# Mutating a minibinder against 5'-3'-deoxyribonucleotidase

The site on 5'-3'-deoxyribonucleotidase mixes aromatic and aliphatic side chains with acids and bases. How can a 68-residue helical minibinder cover the nonpolar groups while accommodating the charges?

Target sequence: MLKIAIDMDEVMADPIGKFIELYNRDCELQLTLEALHGKEVHEAVPAEHSAKVWEYINAEGFFRDLQVIPDSQEVIKALTQKYEVFIVSAGMEFRNSLIDKFDWLQDHFPFIGWQNYVLCGDKSIIGADIMIDDRIKNLRTFSGERKLLFTSTHNVHITEFERVNTWKEVAEKLL

Starting binder: GERERRRRELNVEIDKAAKRAFQLWDALEDRKENGVSDDDDETRELRRQYREVNRELDALFQERRRLQ

Computed backbone of the complex, before any changes:
């Protein structure tokens, strides 16, 4: 079986949606997804809110209850029947996220065992055939033949890689 | 009072440290995107500073929680 490396954040789980919800609630603002196009979250808010951005993403529990990206559960389950699927997350710099991400994957993707979780700092050592990731840095260093850029707010203007906008598009290409 | 003054000082310190953390993060991401080796001396120093500022933020947030 060919191996697929699938990114978690902004591919399977929606940290952007949770950040917007918390930020708009606490700052009484109406930050939108459109305002984040082509930007990192900390670039889209006033500089005096940098502490708030940092605090949200580093808080215990931030990653524990993220919404699932639409159709990801059904499509990834189907992928496990044709491919060996690994979940690869570069979450080591947010140490409070590790247990949250593990538990979140167990809850929402129970058909993928922990043996196929890769929590790492550097994805360039991953030896798979296909990568699905929202970050061009990871796709550029990936050694496998097929590289799919999954659409996220920060990457909407990137043209370098084969793009998928939804899990339905992933299914069309890989199933 | 003294407690309220320390809280204001902590917020200023936290704000400065968070800005620095994102500046370091942006610099590290840019170097990765441009293919600079992780073994590069400047990249290693930036990573060290990033770890240091993260530890500083953890300590500052912990102190602020104790002042609530």
């Amino acid at each position: 079986m060919l191996k697929i490396a699938i990114d978690m954040d902004e591919v399977m789980a929606d940290p952007i949606g949770k950040f917007i919800e918390l930020y708009n609630r606490d700052c009484e603002l109406q930050l939108t997804l459109e305002a984040l196009h082509g930007k990192e979250v900390h670039e889209a808010v006033p500089a005096e809110h940098s502490a708030k951005v940092w605090e949200y993403i580093n808080a215990e529990g931030f990653f524990r209850d993220l919404q699932v990206i639409p159709d990801s559960q059904e499509v990834i389950k189907a992928l496990t029947q044709k491919y060996e699927v690994f979940i690869v997350s570069a979450g080591m710099e947010f140490r409070n996220s590790l247990i949250d991400k593990f538990d979140w994957l167990q809850d929402h993707f129970p058909f993928i065992g922990w043996q196929n979780y890769v929590l790492c700092g550097d994805k360039s050592i991953i030896g798979a055939d296909i990568m699905i990731d929202d970050r061009i840095k990871n796709l550029r260093t990936f050694s496998g033949e097929r590289k799919l850029l999954f659409t996220s707010t920060h990457n909407v203007h990137i043209t370098e890689f084969e793009r998928v906008n939804t899990w339905k598009e992933v299914a069309e290409k890989l199933l | 009072g003294e407690r309220e003054r320390r809280r204001r000082e902590l917020n200023v310190e936290i704000d400065k440290a968070a800005k620095r953390a994102f500046q370091l993060w942006d610099a590290l991401e840019d170097r990765k995107e441009n293919g600079v080796s992780d073994d590069d001396d400047e990249t290693r120093e930036l990573r060290r500073q990033y770890r240091e500022v993260n530890r500083e933020l953890d300590a500052l947030f912990q102190e602020r929680r104790r002042l609530q």

All structures and binding outcomes here come from computation, not measurement. Each variant is compared with the parent, the best design so far. Residues belong to the binder unless assigned to the target.

## I14W and F22Y

What does enlarging two helix 1 residues do?

Result: A large loss of binding is predicted. In the parent, I14 grazes target A51, while F22 nestles against target H42, S50, V53 and W54. The variant has no reliable placement. Tryptophan's bulk or a buried tyrosine hydroxyl could be responsible.

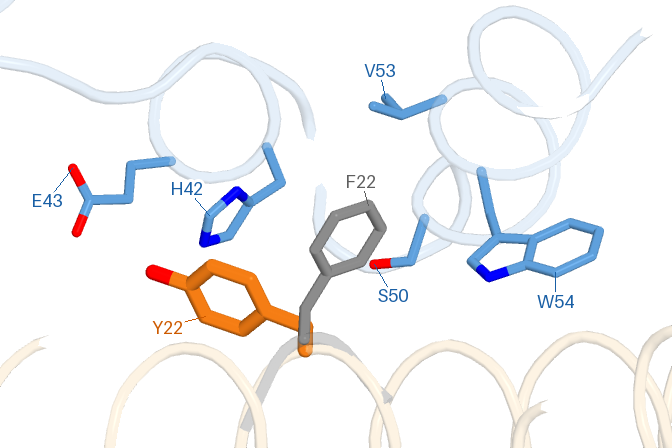
F22Y overlaid on the parent's pose, with the old side chain gray, the new one orange, and target H42, S50, V53 and W54 blue. Throughout, dashed lines are the polar contacts of just the one model drawn; a bond that most other predictions lack is treated as absent in the text.

## K19R and E33N

How does helix 1 respond to exchanging bases and removing an acid?

Result: The pair is predicted to improve binding and becomes the parent. Position 19 still rests on target A47. Position 33 still meets target I136 and keeps a backbone-mediated hydrogen bond with target R140. These unchanged contacts leave the gain unexplained.

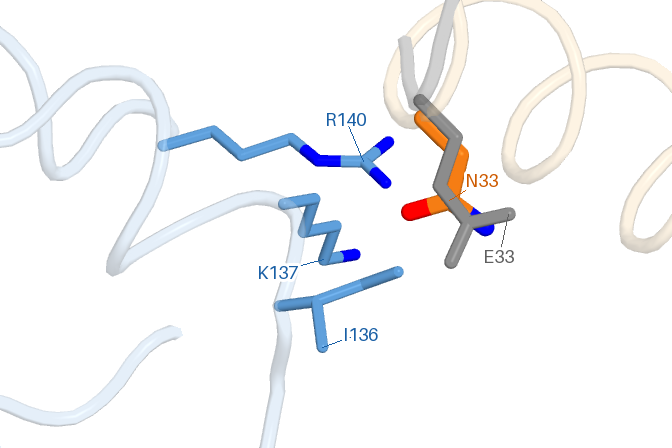
E33N beside target I136, K137 and R140.

## L57R and D58N

What happens with two neighboring changes in helix 2?

Result: Affinity is expected to fall sharply. The parent's L57 lies against target W54, which D58 only brushes, and the variant's position is uncertain. Arginine may cover the indole ring poorly, though losing the acid could also matter.

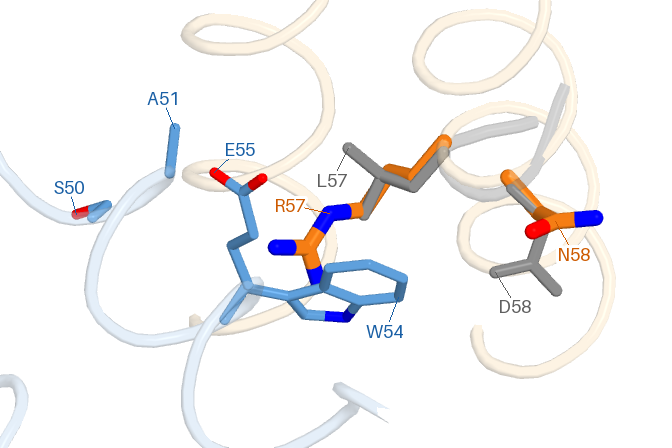
L57R and D58N overlaid on the parent's pose near target W54 and E55.

## R64K and R65Y

What follows from replacing two arginines late in helix 2?

Result: A large predicted gain makes this the new parent. R64's salt bridge to target E55 disappears, leaving K64 without a lasting partner. Position 65, previously unengaged, now hydrogen-bonds to that glutamate. Tyrosine may present a better-placed donor, but the mutations are not separated here.

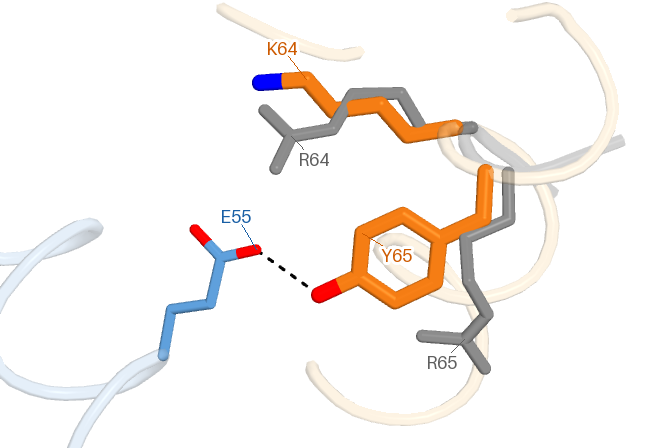
R64K and R65Y near target E55.

## E13L and R19E

What if an acid leaves position 13 and another appears at 19?

Result: This is predicted to impair binding. Position 13 stays out of contact, while E19 only skims target A47 and S50, giving up arginine's packing on A47. Repulsion from nearby target E48 might contribute.

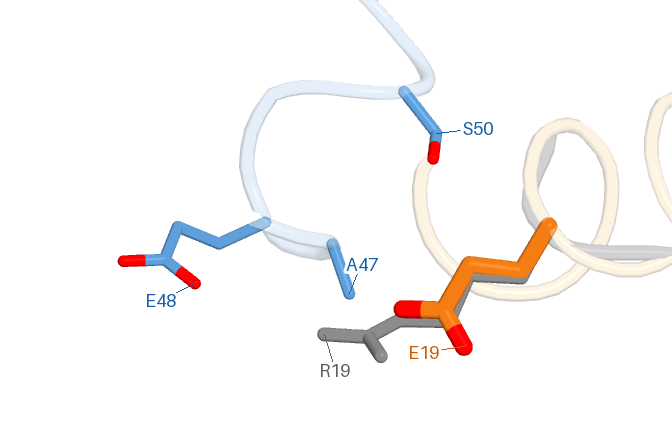
R19E near target A47, E48 and S50.

## R19K and Y65R

What does restoring two starting residues do?

Result: The reversions are expected to reduce affinity. K19 keeps the contact with target A47, but R65 forfeits tyrosine's hydrogen bond to target E55. That bond is the likelier cause, although both mutations may count.

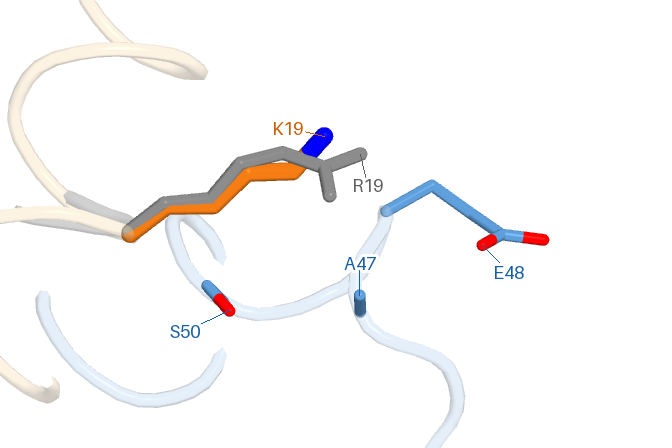
R19K near target A47, E48 and S50.

## Y50H and N54P

How does helix 2 fare with histidine and proline?

Result: The variant shows a predicted loss. H50 hydrogen-bonds to target E93, which Y50 merely grazed. However, P54 surrenders asparagine's hydrogen bond and most of its packing with target W54. Proline, lacking a backbone NH, may also distort the helix.

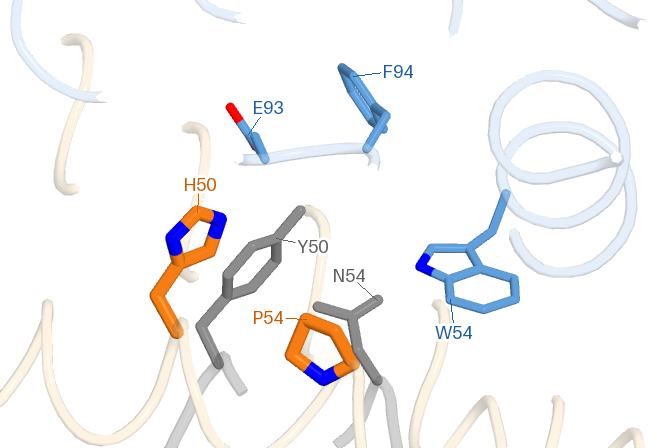
Y50H and N54P near target W54, E93 and F94.

## R19S and D58N

What comes of removing one charge from each helix?

Result: The pair is predicted to impair binding severely. The shorter S19 scarcely reaches target A47 and S50. Position 58 trades a light touch on target W54 for faint contacts with target N58, E93 and R95.

Elsewhere, W25 meets target R135 and Y50 hydrogen-bonds to target E93. N54 also contacts E93 but loses its hydrogen bond to target W54. The new contacts apparently fail to compensate.

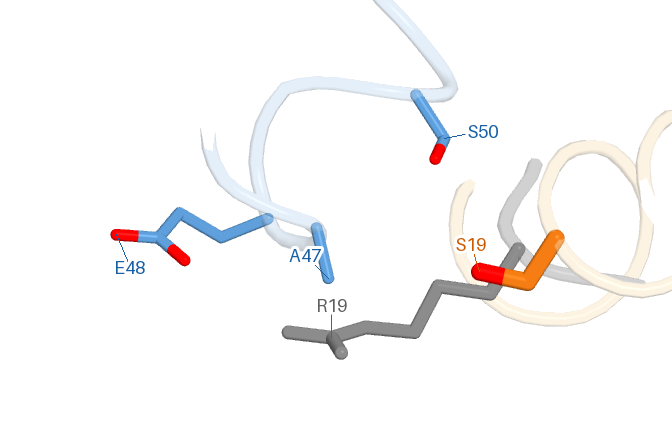
R19S near target A47, E48 and S50.

## R19W and D38R

What about tryptophan in helix 1 and a charge reversal in the loop?

Result: A steep drop in affinity is predicted. The parent's R19 contacts target A47, and D38 sits near the like-charged target D122. Reversing that charge looks attractive, yet no dependable binding arrangement emerges. Tryptophan may fit poorly, but neither mutation is isolated.

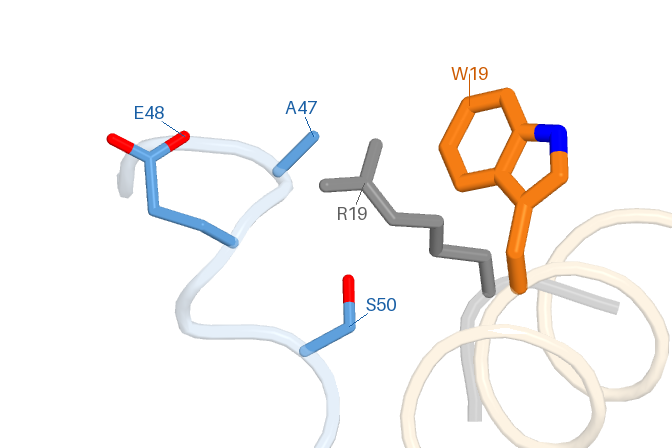
R19W overlaid on the parent's pose near target A47, E48 and S50.

## D26E and F61M

How does one chemically similar swap in each helix turn out?

Result: These swaps are expected to reduce affinity greatly. In the parent, D26 touches and hydrogen-bonds to target H42, despite nearby target E43, and F61 covers target A51, W54 and E55. The variant's placement is unreliable, suggesting that the acid's length, the ring's shape or both matter.

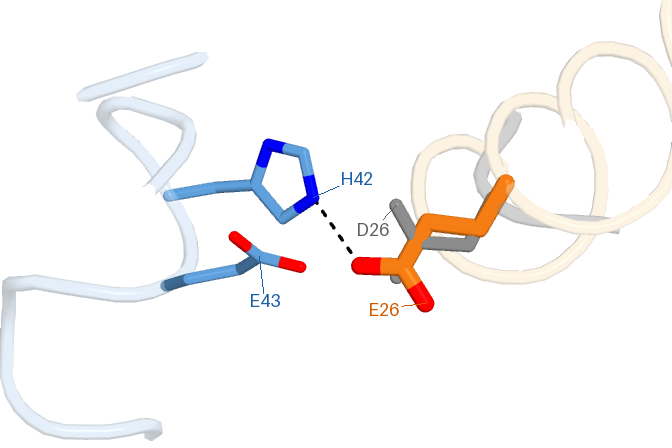
D26E near target H42 and E43.

## N11D and R47Q

What is the effect of making each helix more negative?

Result: Predicted binding is essentially unchanged, and the parent stays. Neither position engages the target steadily before or after, which probably explains the tolerance.

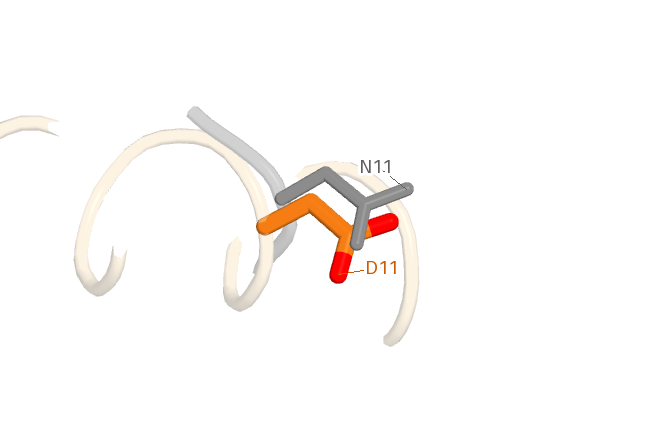
N11D, with no target residue close enough to draw.

## A18R and D58N

What happens when arginine enters helix 1 and an amide enters helix 2?

Result: The predicted loss is large, and the variant cannot be placed with confidence. The parent's small A18 fits against target S50 and A51, so arginine may be crowded. D58 only brushes target W54, but every variant carrying D58N fares badly, so it remains a suspect.

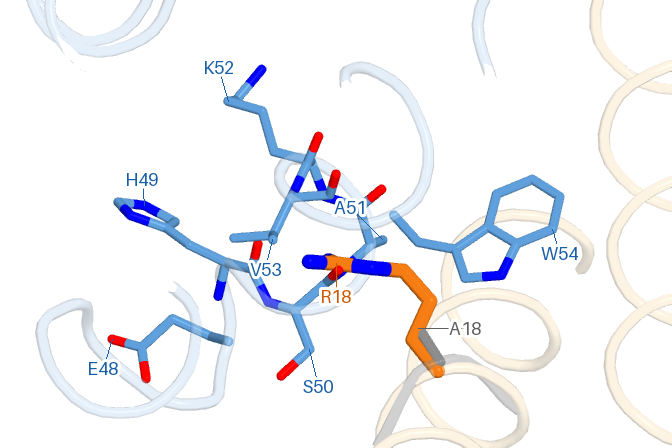
A18R overlaid on the parent's pose near target S50, A51 and W54.

## F22H and K32H

How do two histidines in helix 1 compare?

Result: They are predicted to impair binding greatly, leaving its geometry uncertain. The parent's F22 contacts target H42, S50, V53, W54 and I57, while K32 lies along target K137. As with tyrosine, a more polar ring at 22 may suit this largely nonpolar patch poorly, though both replacements have companion mutations.

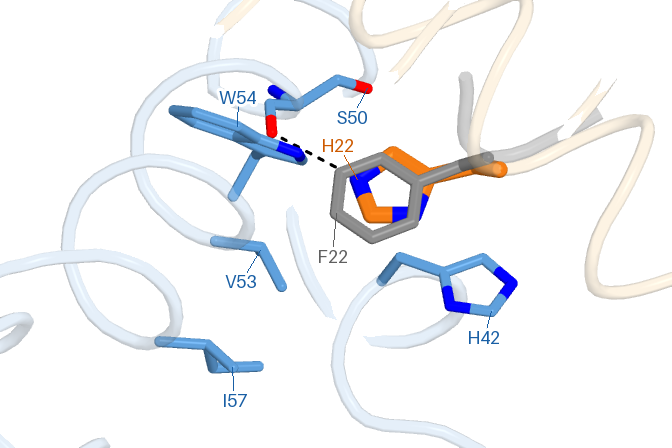
F22H among target H42, S50, V53, W54 and I57.

## E29Y and D58E

What if one acid becomes aromatic and another grows longer?

Result: Expected affinity stays about level, so the parent is retained. Y29 still touches target K137 but loses the salt bridge. E58 packs more fully against target W54 and forms a salt bridge with target R95. The effects may cancel.

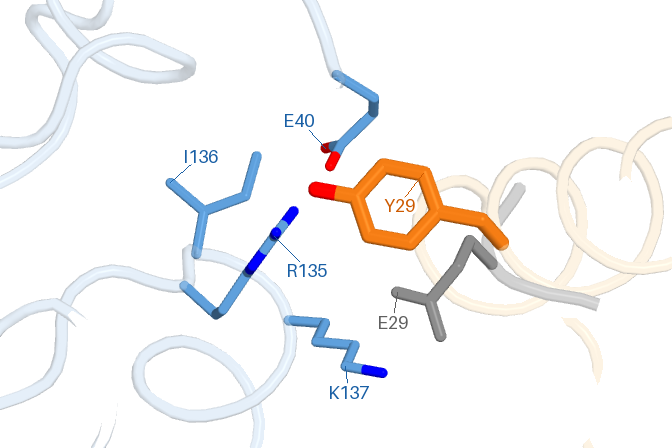
E29Y near target R135, I136 and K137.

## N33D and Y65R

What does adding opposite charges to the two helices do?

Result: The combination is expected to reduce affinity. D33 preserves the contacts with target I136 and R140, whereas R65 again loses the hydrogen bond to target E55. Two losses sharing Y65R suggest that tyrosine matters.

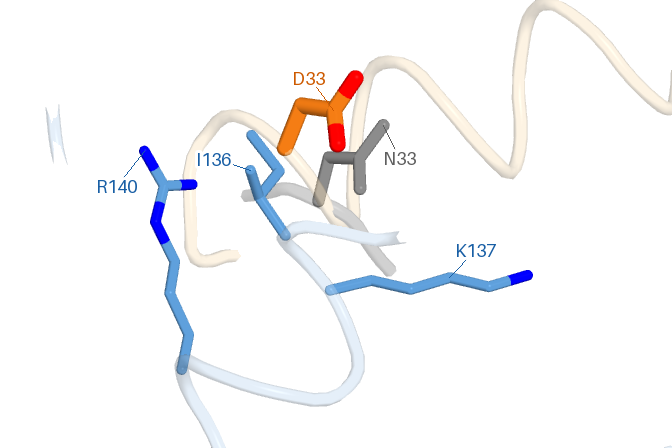
N33D beside target I136, K137 and R140.

## Y50R and L57F

What follows from moving an aromatic ring along helix 2?

Result: Binding is predicted to weaken greatly. The parent's Y50 grazes target E93 and L57 rests on target W54, but the variant has no trustworthy placement. Both replacements tried at 57 are larger than leucine, so crowding is plausible, though unproven.

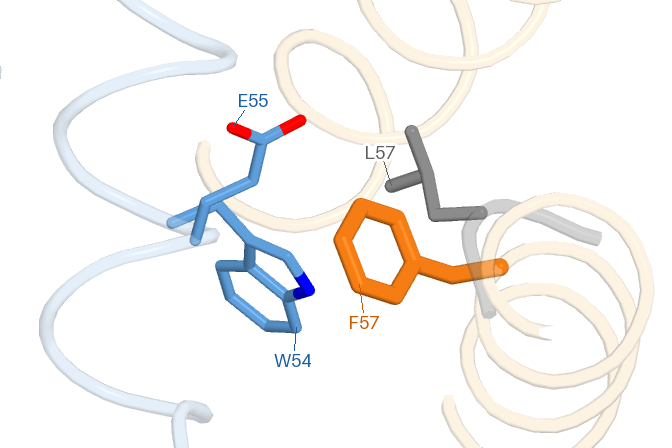
L57F near target W54 and E55.

## What this target wants

The best design carries K19R, E33N, R64K and R65Y, with a confidently modelled interface and a large predicted gain over the start.

Final binder: GERERRRRELNVEIDKAARRAFQLWDALEDRKNNGVSDDDDETRELRRQYREVNRELDALFQEKYRLQ

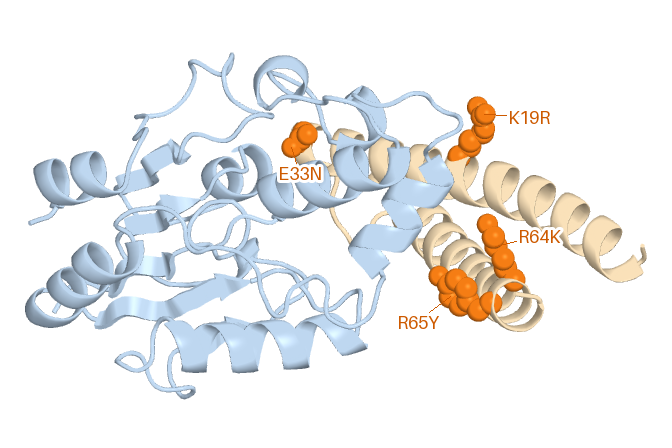
The final complex, with the target pale blue, the binder pale orange and side chains differing from the start as orange spheres.

The predictions favor a close nonpolar fit around target S50 to I57: a small residue at 18, phenylalanine at 22 and 61, and leucine at 57. W25 extends the coverage to target E40 and H42.

Around this core, they favor hydrogen bonds from D26, N54 and Y65 to target H42, W54 and E55, respectively. Arginine suits position 19, while E29, K32 and N33 engage target I136, K137 and R140. Either acid appears acceptable at 58.

Since mutations come in pairs, individual preferences remain inferences. The predictions discourage extra bulk at 18 or 57, polar rings at 22, proline at 54, asparagine at 58 and arginine at 65.